A glutamate juts from one helix of the acyl carrier protein of an Omnitrophica bacterium, a negative charge set among small, greasy valines. That helix and a neighbouring one form the site we are looking at, and our binder is a nanobody.

Here is the target: MGTKEEVVSLICEVFDVKEDEVNMDVSLYDSLGVDSTEMVELRVAINKKLGINLSQGEISNRHTPNQIIEIVEKKKSS

And here is the starting nanobody: QVQLVESGGGLVQAGGTLKLSCAASGSIDSIDTMAWYRQAPGKQRELVASISDDGSTDYADSVKGRFTISKDNAENTLYLRMNSLKPEDTAVYYCKAFVTVSGRFRRYWGQGTQVTVSS

Predicted structure:
Amino acid sequence: MGTKEEVVSLICEVFDVKEDEVNMDVSLYDSLGVDSTEMVELRVAINKKLGINLSQGEISNRHTPNQIIEIVEKKKSS
Amino acid sequence: QVQLVESGGGLVQAGGTLKLSCAASGSIDSIDTMAWYRQAPGKQRELVASISDDGSTDYADSVKGRFTISKDNAENTLYLRMNSLKPEDTAVYYCKAFVTVSGRFRRYWGQGTQVTVSS
């Protein structure tokens, strides 16, 4: 499973939305109303499920899903 | 199932202190994040403070320096110490837990505890 599929799956699970509700190019705040605590929940879920270590603030609700995928891909390469 | 029970709310004068508790019970693989939210009448629910399983904390700007979030992992209990209370802090305070149950992420809410701060 690629990084895109993994991140989108976690967005859907954590925020209880369907894949067709995920706008890849709109921020999570603007598209889904995600608050800062919900972004902490997503970061924790990504770290736990993907075995990486995103730091506090590396992702935010102003990021789009595509931007989050990029950040996760860079973290996997480090 | 998982249940969250808040306690410690009440009526207090401005400048006073309260300590809220939230006890989590049920079948839980892990507690990944816990948080306090509050909702004043006619307003949207807002984040007050959160704490992750690694001890990292976050606070709303309106409460920084006055409120302290903490947890007791042995008792699965979340705390909020509220100092220098203001009438603006009047709200129902809700506990939220983001947990893993049977390998899946789930979110649970308490029923809330009322905090009223008189001038």

Residues are numbered straight along each chain, with no antibody numbering scheme. Every structure and outcome you will meet is computed, by modelling the complex and judging its interface; nothing is measured.

The glutamate is the target's Glu41, and the binder's CDR3 loop meets it with salt bridges from Lys96 and Arg107. In the same loop, Phe98 lies against the target's Val14 and Glu41, and Phe105 against its Glu13, Ala45 and Lys48. That lysine also pairs with Asp32 of CDR1 and hydrogen-bonds to the binder's Ser30 and Thr100. From the framework, Tyr37 and Leu47 reach the target's Thr37.

Each variant is built on the best design so far, which we call the parent, and is compared with it. Swaps are always in the binder.

The Ser52Pro, Lys96Tyr form is predicted to grip the target about as tightly as the parent. In CDR2, Ser52 only grazes the target, while proline rests on its Val40. Tyrosine at 96 trades the salt bridge to Glu41 for a hydrogen bond and packing. These may be even exchanges, or a gain cancelling a loss. We keep the parent.

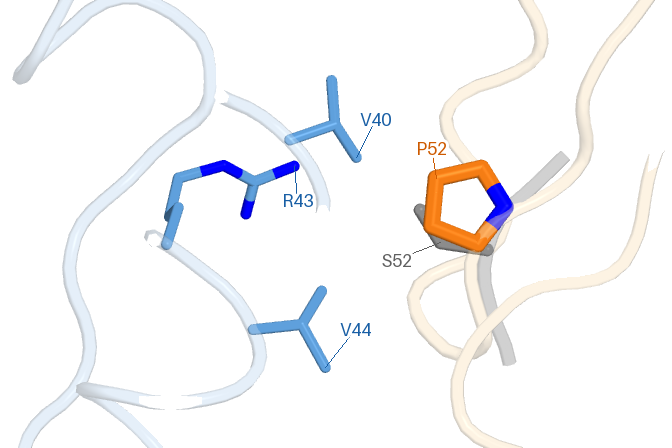
Ser52Pro beside the target's Val40, Arg43 and Val44, with the old side chain gray, the new one orange and target residues blue. The close-ups each come from a single predicted structure, whose polar contacts are dashed; the description keeps to bonds found in a majority of the models.

Once Phe98Ile and Phe105Trp are in the sequence, predicted affinity is far lower. The model cannot place this variant reliably, so we have no new contacts to read. Perhaps the surface around the target's Val14 and Ala45 suits the two original rings better than a branched chain and a bulkier ring.

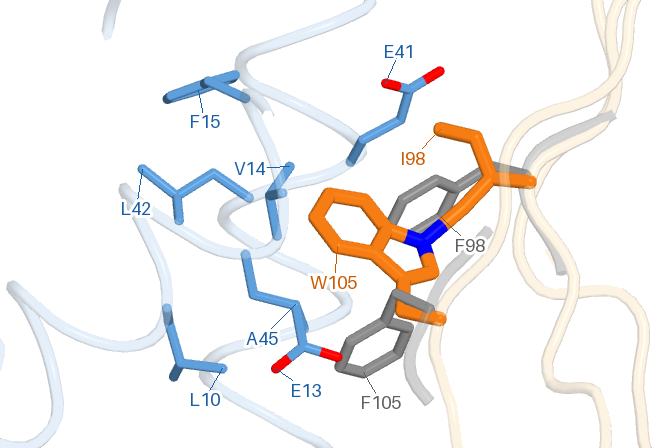
Phe98Ile and Phe105Trp laid onto the parent's pose, near the target's Val14, Glu41 and Ala45.

If you make Ser50Asp and Asp58Gln, modelled binding goes down. These CDR2 positions only brush the target in the parent, at Thr37 and at Ser36 and Gln56 respectively, and the variant has no trustworthy pose. Such faint contacts do not explain the loss.

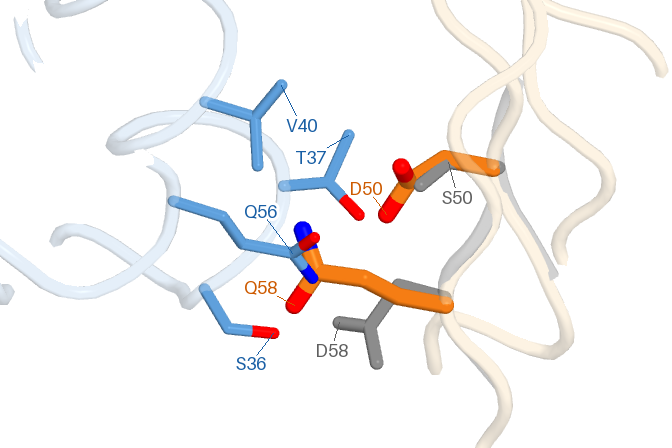
Ser50Asp and Asp58Gln laid onto the parent's pose, with the target's Ser36, Thr37, Val40 and Gln56.

For Phe98Trp with Arg107His, the prediction is a large step back from the parent. Arg107 had both a salt bridge to the target's Glu41 and a hydrogen bond to its Val14 backbone. Histidine may not replace these, and tryptophan may crowd the space Phe98 filled, but no dependable pose emerges to check either idea.

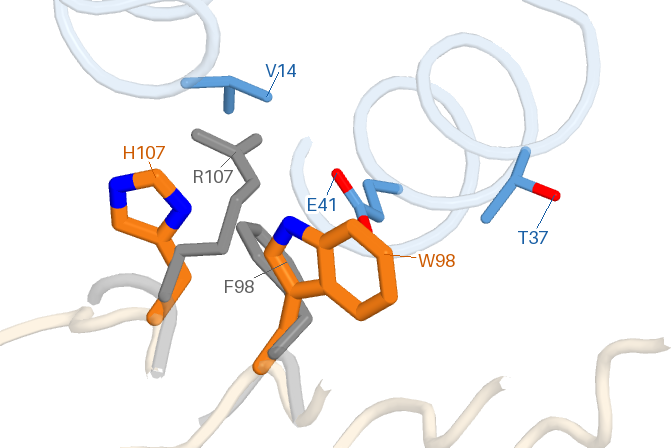
Phe98Trp and Arg107His laid onto the parent's pose, with the target's Val14, Thr37 and Glu41.

By the model's reckoning, the Asp32Tyr, Ser52Leu variant is a stronger binder than the parent. Tyrosine gives up the salt bridge and lies against the target's Val44 and Lys48, and leucine settles on Val44 too. The binder's Ser30 and Thr100 lose their hydrogen bonds to Lys48, while Phe98 gains the target's Ala45 and Phe105 its Leu10. Burying greasy surface apparently outweighs those polar links. This becomes the parent.

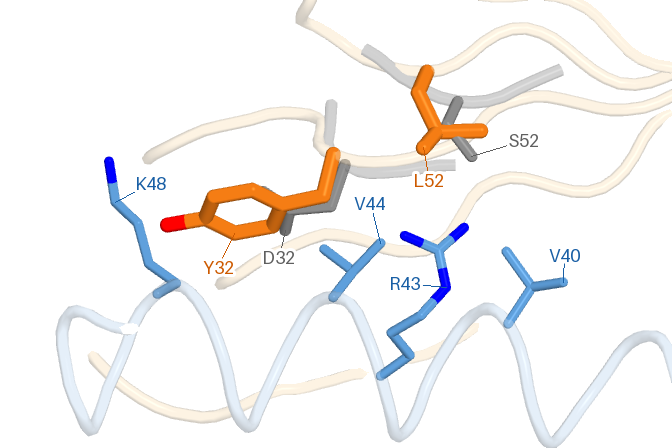
Asp32Tyr and Ser52Leu with the target's Val40, Arg43, Val44 and Lys48.

The Leu52Ile, Arg107Glu form is expected to hold the target less tightly. Isoleucine touches the target's Val40 instead of Val44. Glutamate loses the arginine's bonds and brings a negative charge close to the target's Glu38 and Glu41, so repulsion is a likely cause.

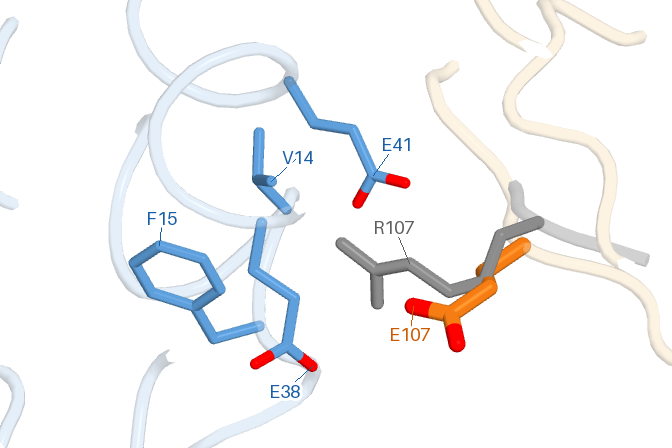
Arg107Glu with the target's Val14, Phe15, Glu38 and Glu41.

With Phe98Arg, Phe105Ile and Arg107Val in place, computed affinity is much lower. No reliable pose is found. Both rings that covered the target's Val14 and Ala45 are gone, and valine's side chain cannot bond to Glu41, so there are several suspects.

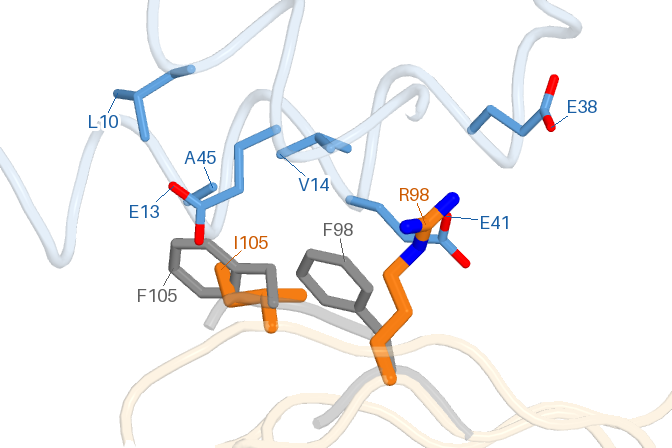
Phe98Arg and Phe105Ile laid onto the parent's pose, near the target's Leu10, Val14, Glu41 and Ala45.

Make Tyr32Trp and Phe105Leu, and predicted binding falls sharply. Tryptophan actually spreads further than tyrosine, adding the target's Ala45 and Lys49. But leucine at 105 keeps only Glu13, losing Leu10, Val14, Ala45 and the backbone hydrogen bond to Glu13. The wider reach in CDR1 seems not to repay that loss.

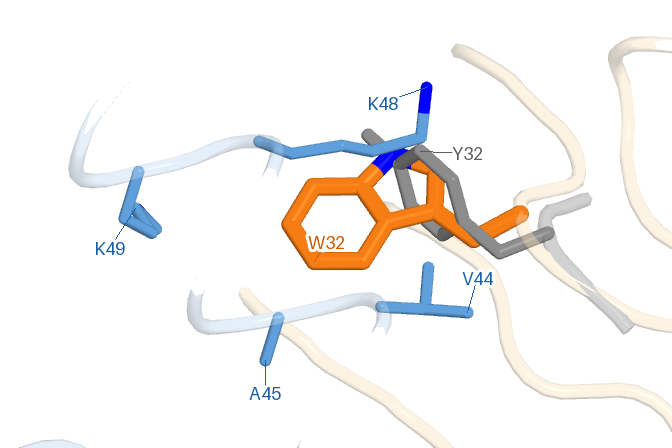
Tyr32Trp with the target's Val44, Ala45, Lys48 and Lys49.

Leu52Phe, Phe98Ile and Phe105Arg together register as a steep decline in modelled binding. The model settles on no convincing arrangement. Position 52 grows bulkier beside the target's Val44, position 98 loses its ring, and position 105 brings a charge to the greasy Leu10 and Val14; any of these could hurt.

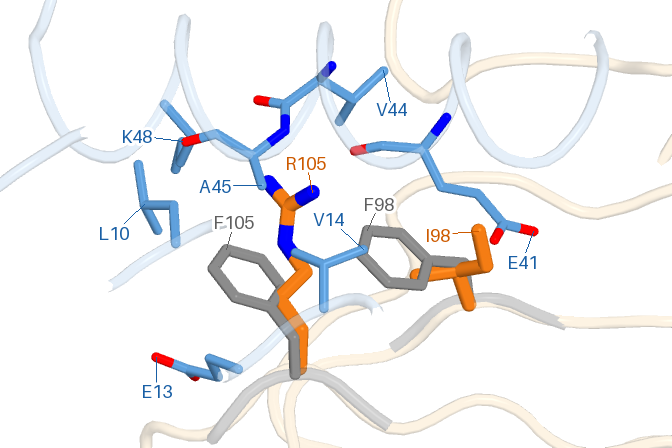
Phe98Ile and Phe105Arg laid onto the parent's pose, near the target's Leu10, Glu13, Val14 and Glu41.

The model rates the Ser30Arg, Leu52Ser variant a weaker binder than the parent. Position 30 has no lasting contact before or after. Serine at 52 leaves the target's Val44 and merely skims Val40, and the phenylalanines lose their recent gains. The binder's Thr33, Tyr37 and Ser50 pick up hydrogen bonds, which appear to be poor compensation for the packing.

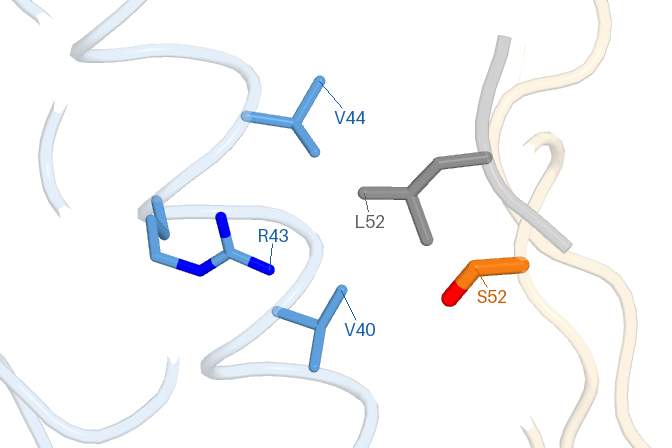
Leu52Ser with the target's Val40, Arg43 and Val44.

The Tyr32Ser, Arg107Phe form has a far looser predicted grip. Its pose is uncertain, so we can only infer why. Serine is probably too small to cover the target's Val44 and Lys48, and phenylalanine offers Glu41 no hydrogen-bond donor.

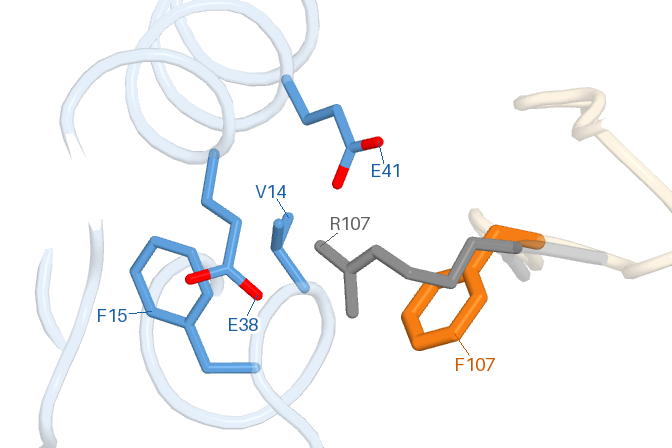
Arg107Phe with the target's Val14, Phe15, Glu38 and Glu41.

Once Thr33Ser and Phe105Tyr are in, expected affinity is far lower. Position 33, in CDR1, hardly touches the target either way. Tyrosine adds just a hydroxyl, yet the ring loses the target's Leu10 and Val14, along with the backbone hydrogen bond to Glu13. That greasy corner may have no room for a polar tip.

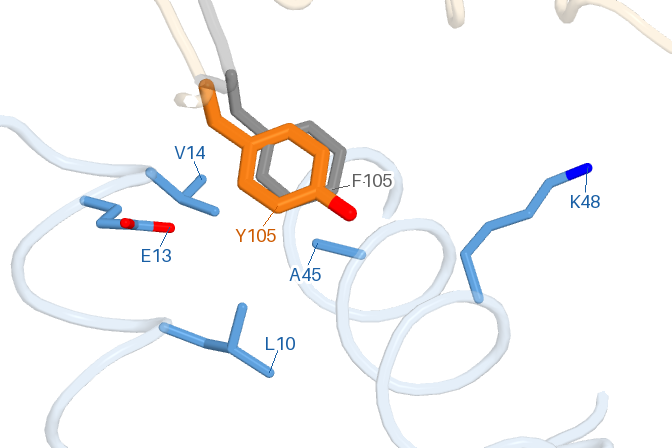
Phe105Tyr with the target's Leu10, Glu13, Val14, Ala45 and Lys48.

If you make Tyr32Leu and Arg106Lys, computed binding goes up. Leucine covers the target's Val44 and Lys48 as tyrosine did, and the binder's Thr100 now leans on Lys48 as well. Position 106, in CDR3, has no steady contact with either side chain. The contacts say little about the gain, but both swaps go into the new parent.

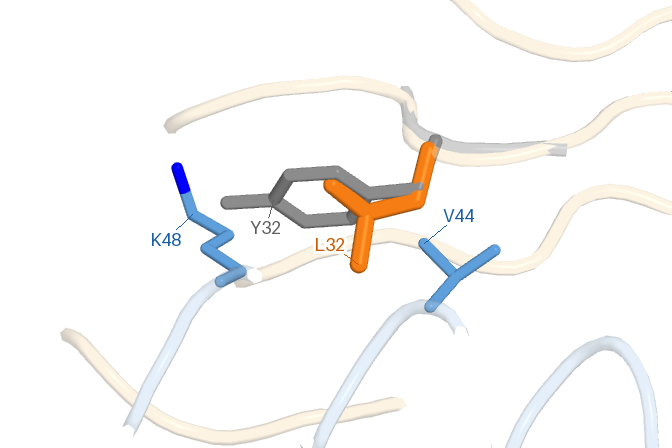
Tyr32Leu with the target's Val44 and Lys48.

Thr33Asn with Phe105Leu comes out as a major predicted setback. Asparagine only grazes the target's Thr37. Leucine at 105 loses the ring's contacts and barely reaches Ala45, and the binder's Leu32 comes off Val44. Two large losses now share Phe105Leu, which suggests leucine cannot fill this spot.

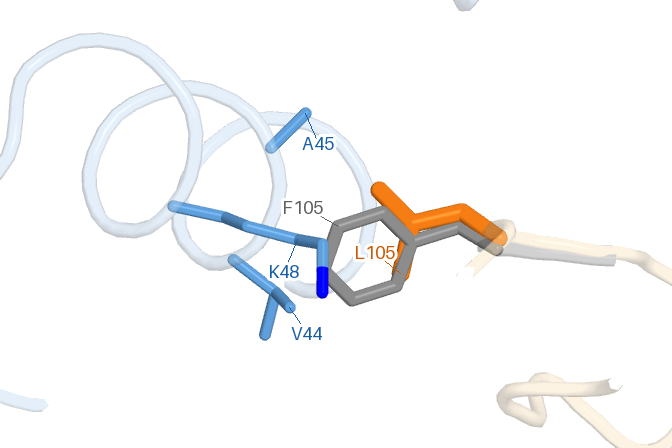
Phe105Leu, with the parent laid onto the new pose, near the target's Val44, Ala45 and Lys48.

By the model's estimate, the Leu32Tyr, Ser56Thr, Arg107Asn variant binds more weakly than the parent. Tyrosine keeps the same partners, and position 56 in CDR2 stays off the target. Asparagine retains the hydrogen bond to the target's Val14 backbone but lets go of Glu41. Phe105 also slips off Val14, and Thr100 off Lys48; these losses may add up.

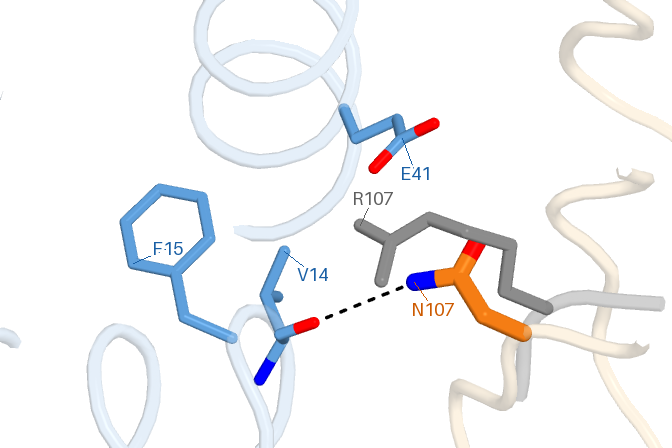
Arg107Asn with the target's Val14, Phe15 and Glu41.

The Leu52Ala, Phe98Leu form is predicted to grip much less tightly. Alanine scarcely reaches the target's Val44, and leucine at 98 keeps Val14 and Glu41 but drops Ala45. The binder's Thr33 moves against Glu41 and Val44, yet shrinking two hydrophobic side chains probably leaves the fit too loose.

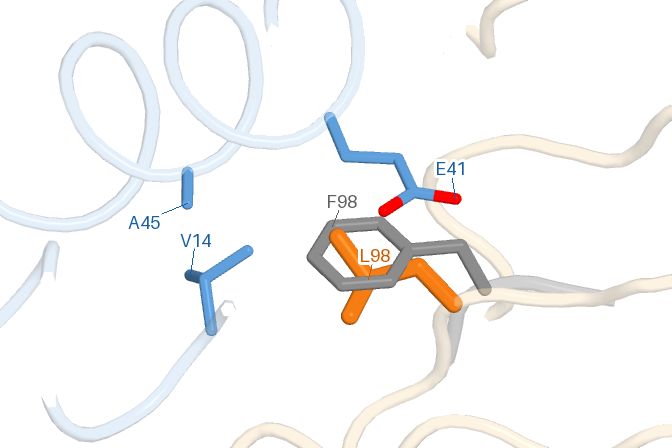
Phe98Leu with the target's Val14, Glu41 and Ala45.

With Ser30Glu and Phe98His in the sequence, modelled affinity is far lower. Glutamate gains a salt bridge to the target's Lys48. The more polar histidine, however, holds only Glu41, leaving Val14 and Ala45, and Arg107 loses its own salt bridge. The new ion pair at the edge seems unable to offset losses in the middle.

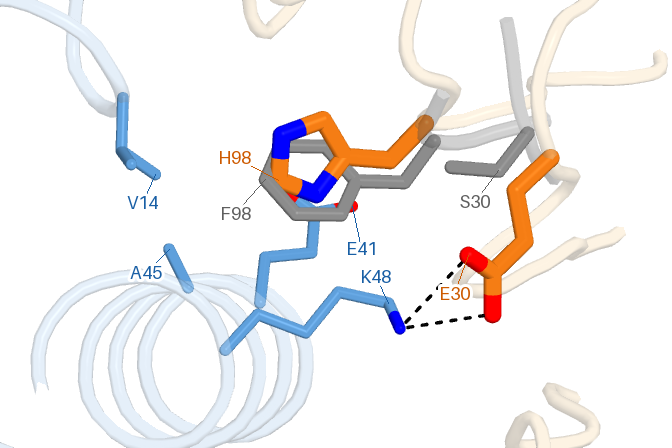
Ser30Glu and Phe98His with the target's Val14, Glu41, Ala45 and Lys48.

Make Leu32Tyr, Thr33Ile and Arg107Asn, and predicted binding rises. Tyrosine again covers the target's Val44 and Lys48. Where threonine hardly touched, isoleucine nestles against Val40, Glu41 and Val44, and asparagine now hydrogen-bonds to Glu41. The same swaps at 32 and 107 lost ground alongside Ser56Thr, so Ile33 is the likeliest source of the gain. We keep all three.

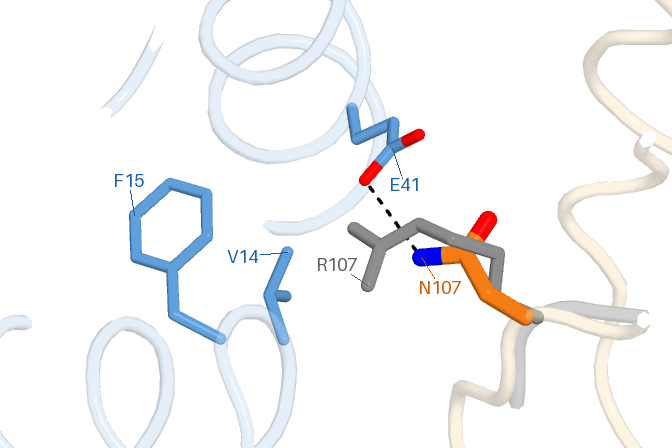
Arg107Asn with the target's Val14, Phe15 and Glu41.

That is the best design overall, with a confidently modelled interface and far better predicted binding than the start. It carries Asp32Tyr, Thr33Ile, Ser52Leu, Arg106Lys and Arg107Asn.

Its sequence is: QVQLVESGGGLVQAGGTLKLSCAASGSIDSIYIMAWYRQAPGKQRELVASILDDGSTDYADSVKGRFTISKDNAENTLYLRMNSLKPEDTAVYYCKAFVTVSGRFKNYWGQGTQVTVSS

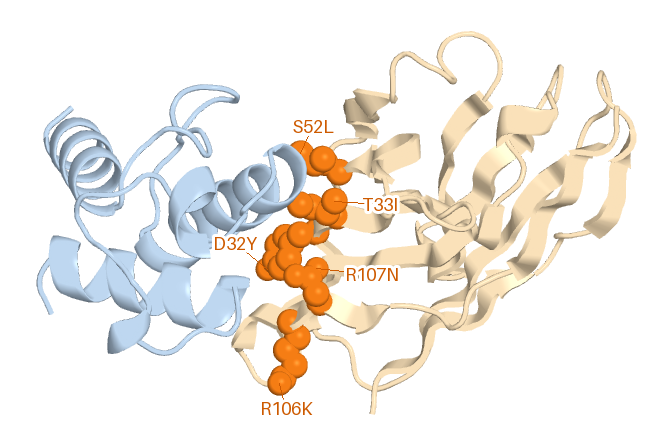
The whole final complex, target pale blue and binder pale orange, with side chains that differ from the start as orange spheres.

So what does this target want? The predictions favor phenylalanine at binder positions 98 and 105, the first against the target's Val14 and Glu41, the second across Leu10, Glu13, Val14 and Ala45. Every variant that replaces either does far worse, though always with other swaps present.

They also favor hydrophobic cover for the target's Val40, Val44 and Lys48: tyrosine or leucine at binder position 32, isoleucine at 33 and leucine at 52. For Glu41, they favor hydrogen-bond donors, here Lys96 with arginine or asparagine at 107; the salt bridge from 107 is not essential.

What they discourage is a negative charge at 107, small side chains at 32 or 52, and giving up close packing for extra polar contacts at the rim.